# Designing a nanobody against Enterocin A Immunity

The target is Enterocin A Immunity, from unclassified Lachnospiraceae.

Target sequence: MNKFKKDTLLPILYDLALDETTQEDERKIIIDAKNRLETGEDFLTTVSKLKGGLMIVSADHILTENVLKLYSELLRQYPKRDIFGLPGGFIV

Starting nanobody, numbered sequentially along the chain: EVQLVESGGGLVQAGGSLRLSCVASGIILNNNILAWYRQPPGNERDWVATIQGDLPVYADSVKGRFTVSRDNAKNTLYLQMNSLEPEDTATYYCWDANRDIWGQGTLVTVSS

Predicted starting complex, target first:
């Protein structure tokens, strides 16, 4: 799967937000990420928050199949650890 | 100490099958998000399959040929690979996404 960008991730978030099988706590996180991209928030920051939210949900229950597929691909393309998980590579 | 160890790789002819194992120690794999990745020679790691609990998801290239499963009693993740093709040649890695821990990999070579 090609690396996500705003114009390829945003349609996926729309589809998941509208999918009847998406669980309520998953949907809230997906809608939040969609809204952040639509309002021009930094893409990598949005991806980091999306991953964090889905990680929290995954610790509570099994994700919906399509959400798990998205989450798996986000983790592959944007590993959380490249620089302490901070956008832009800053070290504190 | 927390560790993932892959095994089961080897040389196999096209059309053949292999079953890979990933044994975890120091953790219980329960509902962790676990994945198989593969790295073809000279290329980046590619996602193969993910499982959370008993819910598997697959890359399109392996769907219908590969099956990911888990055995909680043995604390082990499996990848059953059927109808193997030369393009499946790679080092296969297991990954625990919750702990961000990778195994060392097991080499699968599919000959024509």
């Amino acid at each position: 799967m090609n690396k996500f960008k705003k114009d390829t991730l945003l349609p996926i978030l729309y589809d998941l937000a509208l999918d009847e099988t998406t669980q309520e706590d998953e949907r809230k996180i997906i809608i939040d990420a969609k809204n952040r991209l639509e309002t021009g928030e930094d893409f990598l920051t949005t991806v980091s928050k999306l991953k964090g939210g889905l990680m929290i949900v995954s610790a509570d229950h099994i994700l919906t199949e399509n959400v798990l597929k998205l989450y798996s691909e986000l983790l592959r393309q944007y590993p959380k650890r490249d620089i302490f998980g901070l956008p832009g590579g800053f070290i504190v | 100490e927390v560790q993932l160890v892959e095994s089961g790789g080897g040389l196999v002819q096209a059309g053949g099958s292999l079953r890979l194992s990933c044994v975890a120690s120091g953790i219980i794999l329960n509902n962790n998000i676990l994945a198989w990745y593969r790295q073809p020679p000279g290329n980046e790691r590619d996602w193969v399959a993910t499982i959370q609990g008993d819910l598997p998801v697959y890359a399109d290239s392996v769907k219908g040929r590969f099956t990911v499963s888990r055995d909680n009693a043995k604390n082990t993740l499996y990848l059953q690979m059927n109808s193997l093709e030369p393009e499946d040649t790679a080092t296969y890695y297991c990954w625990d996404a919750n702990r961000d821990i990778w195994g060392q990999g097991t080499l699968v070579t599919v000959s024509s």

Every structure and binding outcome here is a computer prediction, not a measurement.

## CDR2 and a neighbor in CDR3

Problem: What happens when the starting nanobody takes G53A in CDR2 and A97P in CDR3?

Solution: The pair is predicted to be damaging. G53 originally grazes target I62, and A97 grazes target M55 and L75. The variant has no reliable pose, and either substitution could be responsible, so the starting design remains the template.

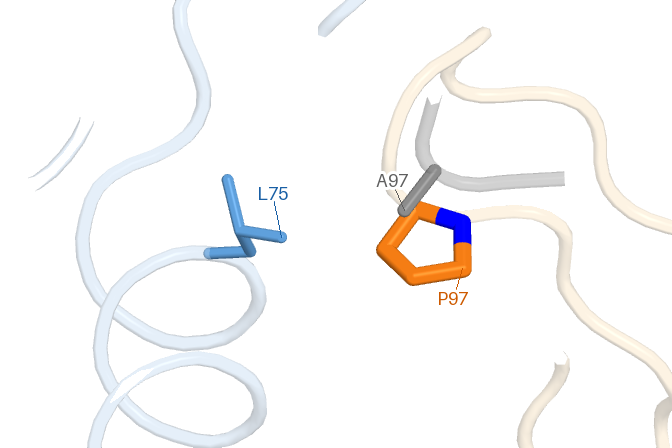
A97P near target L75, with the old side chain gray, the new one orange and target residues blue. The close-ups each come from a single predicted structure, whose polar contacts are dashed; the text goes by what most predictions agree on, which may be fewer bonds.

Problem: How does V57R in CDR2 fare?

Solution: Predicted affinity decreases sharply. Valine rests against target E65 and K69, whereas arginine yields no convincing pose. A long, positive side chain may fit poorly beside that lysine, even with a glutamate nearby.

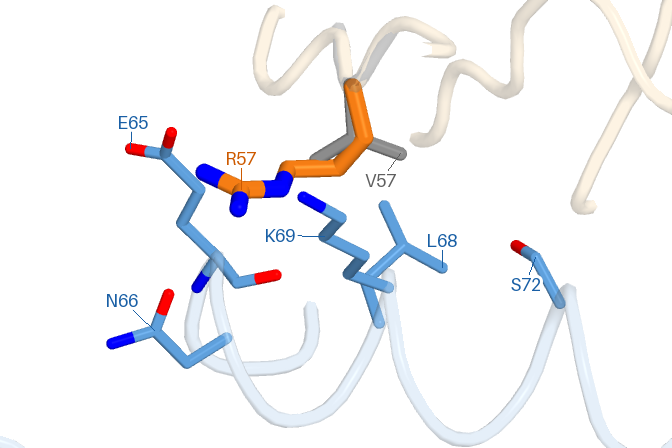
V57R laid onto the earlier pose, with target E65, N66, L68, K69 and S72.

Problem: What does T50I do in CDR2?

Solution: It is predicted to boost binding and enters the template. Isoleucine gives up threonine's hydrogen bond to target S72 but still contacts S72 and L68, where extra hydrocarbon plausibly helps. Elsewhere, binder Y37 and D46 gain hydrogen bonds to target E73 and the M1 backbone, respectively. Binder W95 reaches target R76, while V57 leaves target K69.

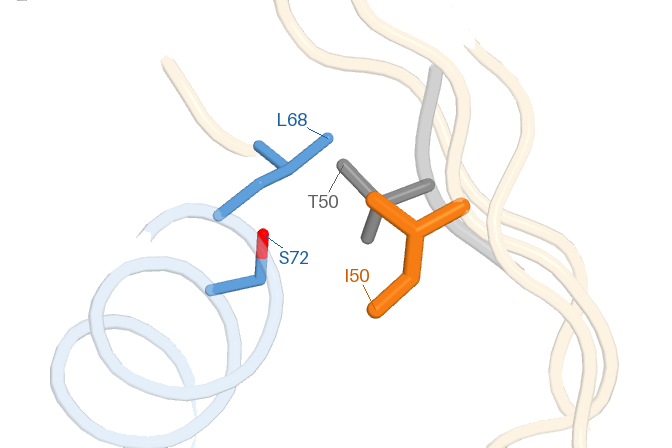
T50I beside target L68 and S72.

Problem: Does Q52S change how CDR2 binds?

Solution: The modelled interaction gets much weaker. Glutamine hydrogen-bonds to the target backbone at S58, H61 and L63 and lies against I62 and L68. Serine, probably too short to span these sites, leaves no dependable pose.

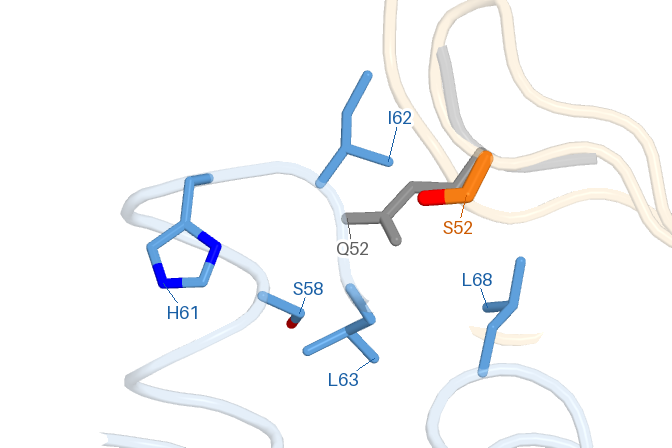
Q52S laid onto the earlier pose, with target S58, H61, I62, L63 and L68.

Problem: What about G53F, one residue along?

Solution: This substitution is predicted to diminish binding. Glycine only brushes target I62, and phenylalanine gives no trustworthy pose. The loop may need glycine's small size or backbone freedom.

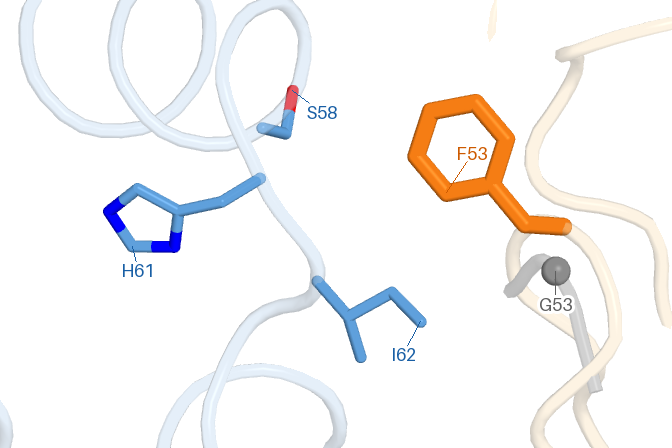
G53F near target S58, H61 and I62.

Problem: And G53Y?

Solution: Predicted affinity decreases. Tyrosine turns glycine's faint touch on target I62 into real packing, but that apparently does not repay the loss of glycine.

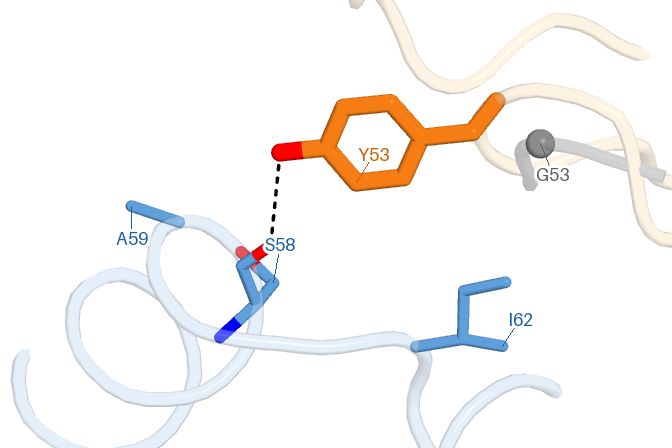
G53Y near target S58, A59 and I62.

## CDR1 and the target's S58–L63 stretch

Problem: What is the effect of L29Y in CDR1?

Solution: It is predicted to be advantageous, and the template adopts it. Neither leucine nor tyrosine holds a steady target contact, but nearby binder N31 gains a hydrogen bond to the backbone of target A59. Tyrosine may act indirectly, by positioning the loop.

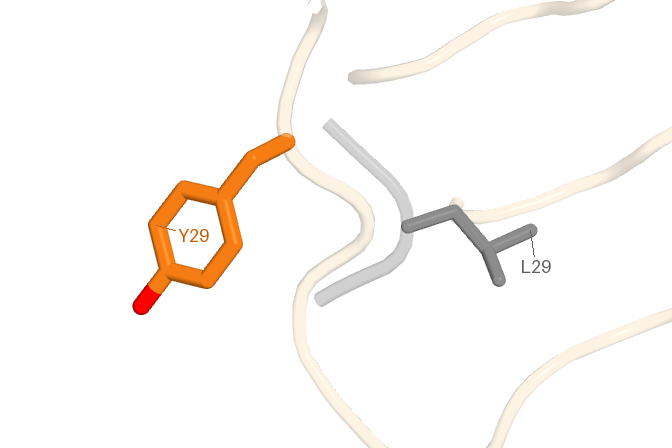
L29Y, with the old binder laid onto the new pose and no target residue close enough to draw.

Problem: How do N31F in CDR1 and L55W in CDR2 work together?

Solution: They are predicted to be highly damaging. F31 touches target A59, but its ring cannot make asparagine's hydrogen bond. W55 retains only target I62 from leucine's contacts with I62, E65 and L68. Binder D46 also loses its bond to target M1. The two substitutions' shares cannot be separated.

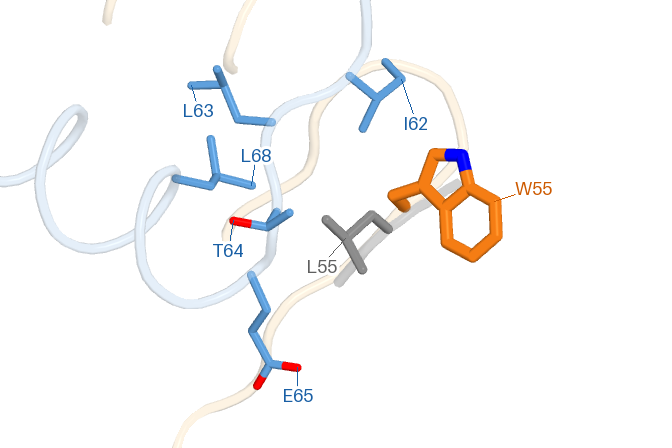
L55W with target I62, L63, T64, E65 and L68.

Problem: What does G53D bring to CDR2?

Solution: The modelled interaction gets weaker. Aspartate presses on target I62, which glycine hardly reaches. Charge suits that hydrophobic neighbor poorly, but uncharged replacements also lose, pointing to glycine itself as the important feature.

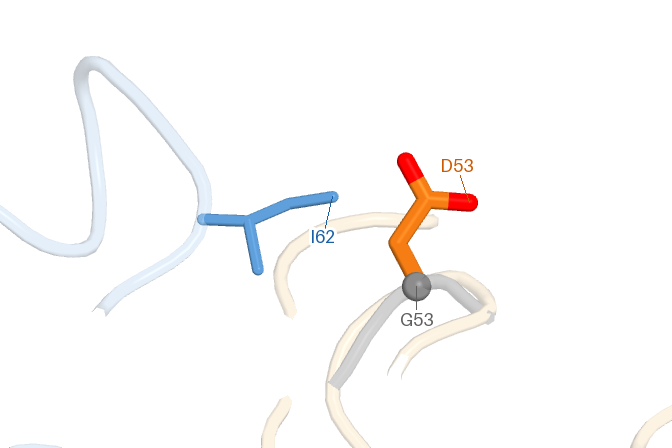
G53D beside target I62.

Problem: What if Q52S is paired with D100Q in CDR3?

Solution: The combination is predicted to diminish binding. S52 keeps target L68 but loses I62 and the backbone bonds to S58 and L63. Where aspartate skims target P79, Q100 sits against it and hydrogen-bonds to the target's L75 backbone. Binder N31 adds a backbone bond to target S58, but these gains seem insufficient to replace Q52.

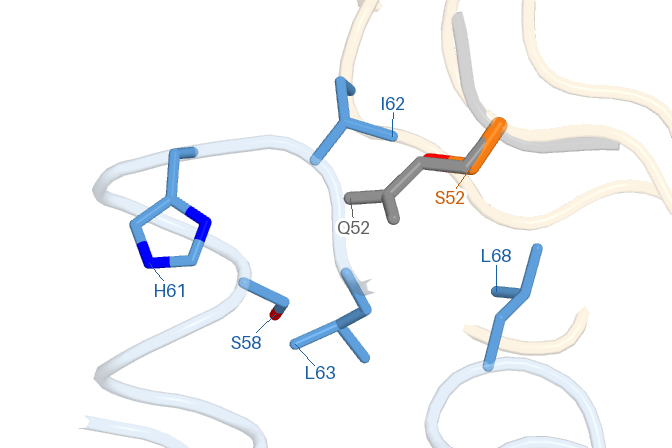
Q52S with target S58, H61, I62, L63 and L68.

Problem: How does the template respond to G53W?

Solution: Predicted affinity decreases steeply. Tryptophan goes beyond glycine's light contact to lean on target H61 and I62, but binder Q52 loses target I62 and binder L55 loses target L68. The large ring appears to displace its neighbors.

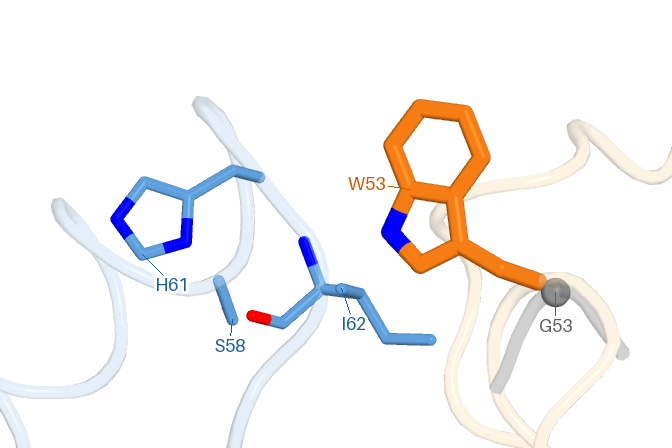
G53W near target S58, H61 and I62.

## The target helix around L68

Problem: Where does V57Y in CDR2 lead?

Solution: It is predicted to be damaging. Tyrosine trades valine's contact with target E65 for K69 and S72, and the pose shifts, perhaps to accommodate the ring. Binder N31 and I33 gain target S58, and binder W47 gains target R76. However, I33 loses target L68, and binder Y37 loses target E73 and R76.

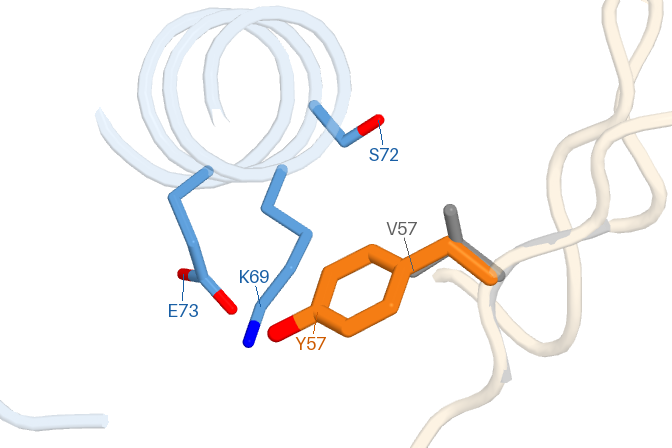
V57Y with target K69, S72 and E73, the old binder laid onto the new pose.

Problem: What comes of I33Q in CDR1?

Solution: The modelled interaction gets far weaker. Isoleucine nestles against target L68 and Y71, while glutamine produces no reliable pose. A polar amide is probably a poor match for this hydrophobic patch.

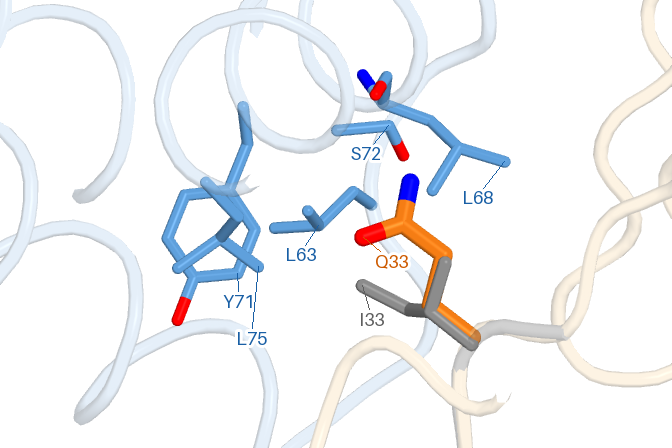
I33Q laid onto the earlier pose, with target L63, L68, Y71, S72 and L75.

Problem: How do Q52M in CDR2 and W95V in CDR3 fare?

Solution: They are predicted to diminish binding greatly, and no credible pose emerges. Methionine cannot reproduce Q52's bonds to the backbone of target S58 and L63. Valine is much smaller than W95, which covers target S72, L75 and R76. Either loss could matter.

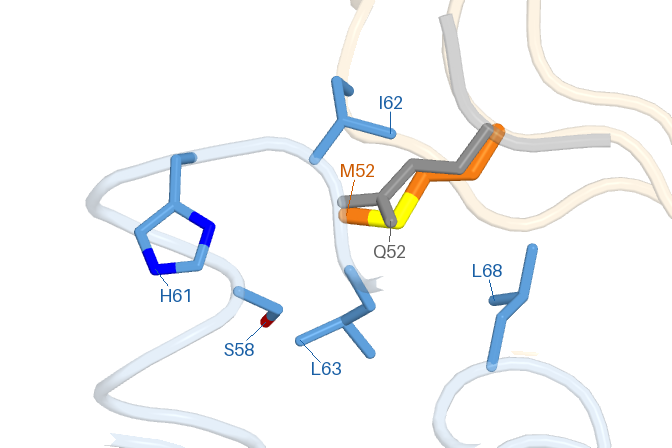
Q52M with target S58, H61, I62, L63 and L68.

Problem: What about Q52L with V57Y, both in CDR2?

Solution: Predicted affinity decreases heavily, with no dependable pose. Leucine lacks the amide that binds the target backbone, and tyrosine replaces the valine on target E65. V57Y alone costs less on this template, suggesting that Q52L adds to the damage.

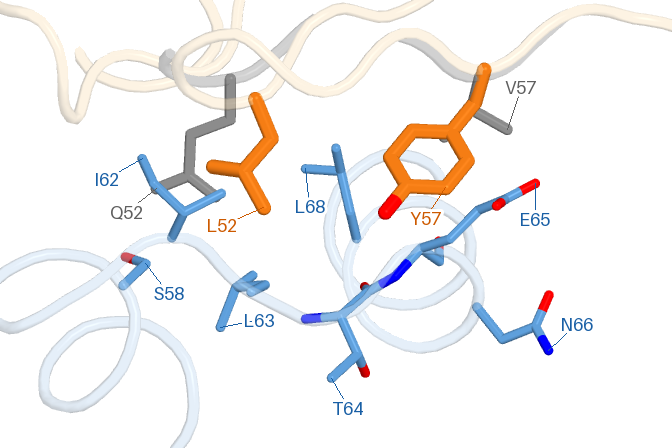
Q52L and V57Y laid onto the earlier pose, with target S58, I62, L63, T64, E65, N66 and L68.

Problem: What happens with I50T and P56G in CDR2?

Solution: The pair is predicted to be advantageous and joins the template. The restored threonine keeps target L68 and hydrogen-bonds to S72, where isoleucine only packs. Position 56 has no steady target contact before or after, but binder V57 gains target L68, perhaps because glycine relaxes the loop. Neither substitution is isolated here. The gain comes despite binder K63 nearing the like-charged target K69, and binder D46 and W95 losing target M1 and S72, respectively.

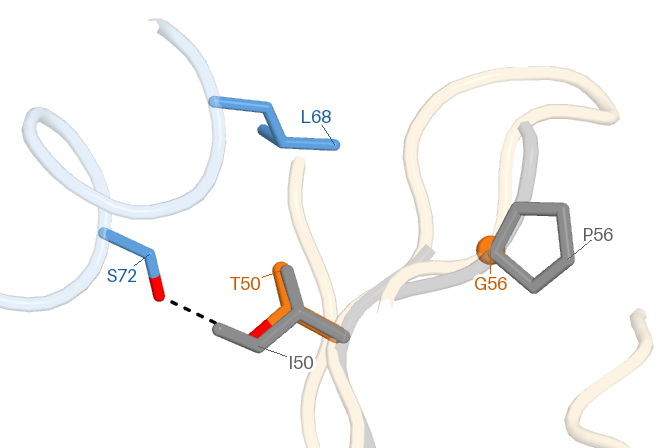
I50T beside target L68 and S72.

Problem: What does V57I do?

Solution: The modelled interaction gets stronger, and the substitution is kept. Isoleucine touches the same target residues as valine, E65, L68 and K69, and its extra carbon may fill the space better. Binder K63 is no longer close to target K69, while binder Y37 and T50 lose their hydrogen bonds to target E73 and S72.

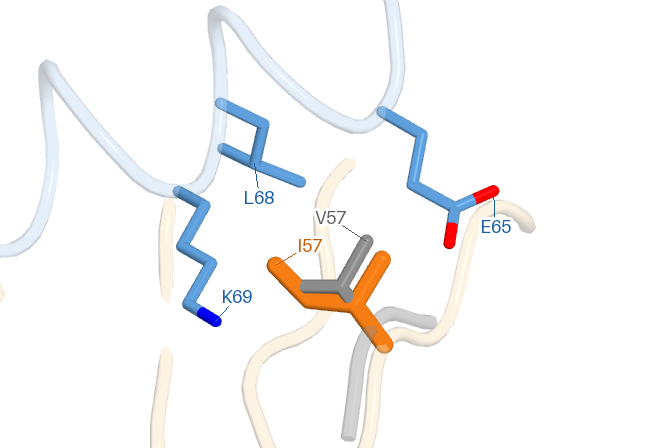
V57I with target E65, L68 and K69.

## What this target wants from a binder

The best design carries L29Y, P56G and V57I, with position 50 back to threonine. Its modelled interface is confident, and its predicted binding is far stronger than the starting nanobody's.

Final sequence: EVQLVESGGGLVQAGGSLRLSCVASGIIYNNNILAWYRQPPGNERDWVATIQGDLGIYADSVKGRFTVSRDNAKNTLYLQMNSLEPEDTATYYCWDANRDIWGQGTLVTVSS

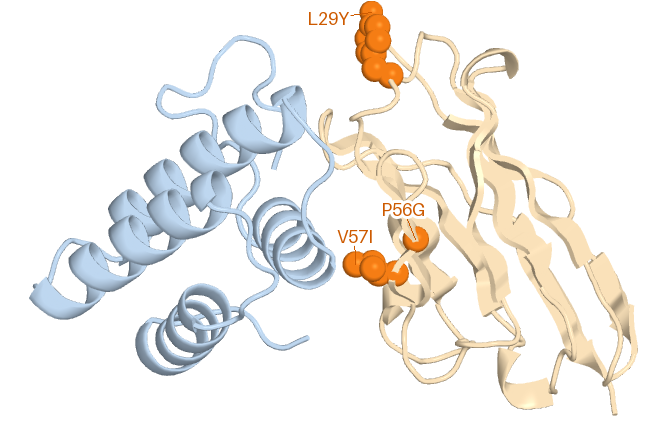
The final complex, with the target pale blue, the binder pale orange and side chains that differ from the start as orange spheres.

The predictions favor hydrophobic cover around target L68, supplied by binder I33, L55 and I57, with T50 alongside. Position 57 does best with a compact, branched hydrocarbon, and position 50 can take threonine or isoleucine, depending on context. Binder W47, Y37 and W95 extend the interface over target K69, L75 and R76, though none is tested alone.

They also favor amides that reach the target backbone: binder Q52 for S58 and L63, and N31 for A59. Glycine is preferred at binder position 53, while Y29 and possibly G56 seem to help without steady target contact.

The substitutions to avoid, by these predictions, are replacements of Q52 or G53, glutamine at 33, and arginine or tyrosine at 57.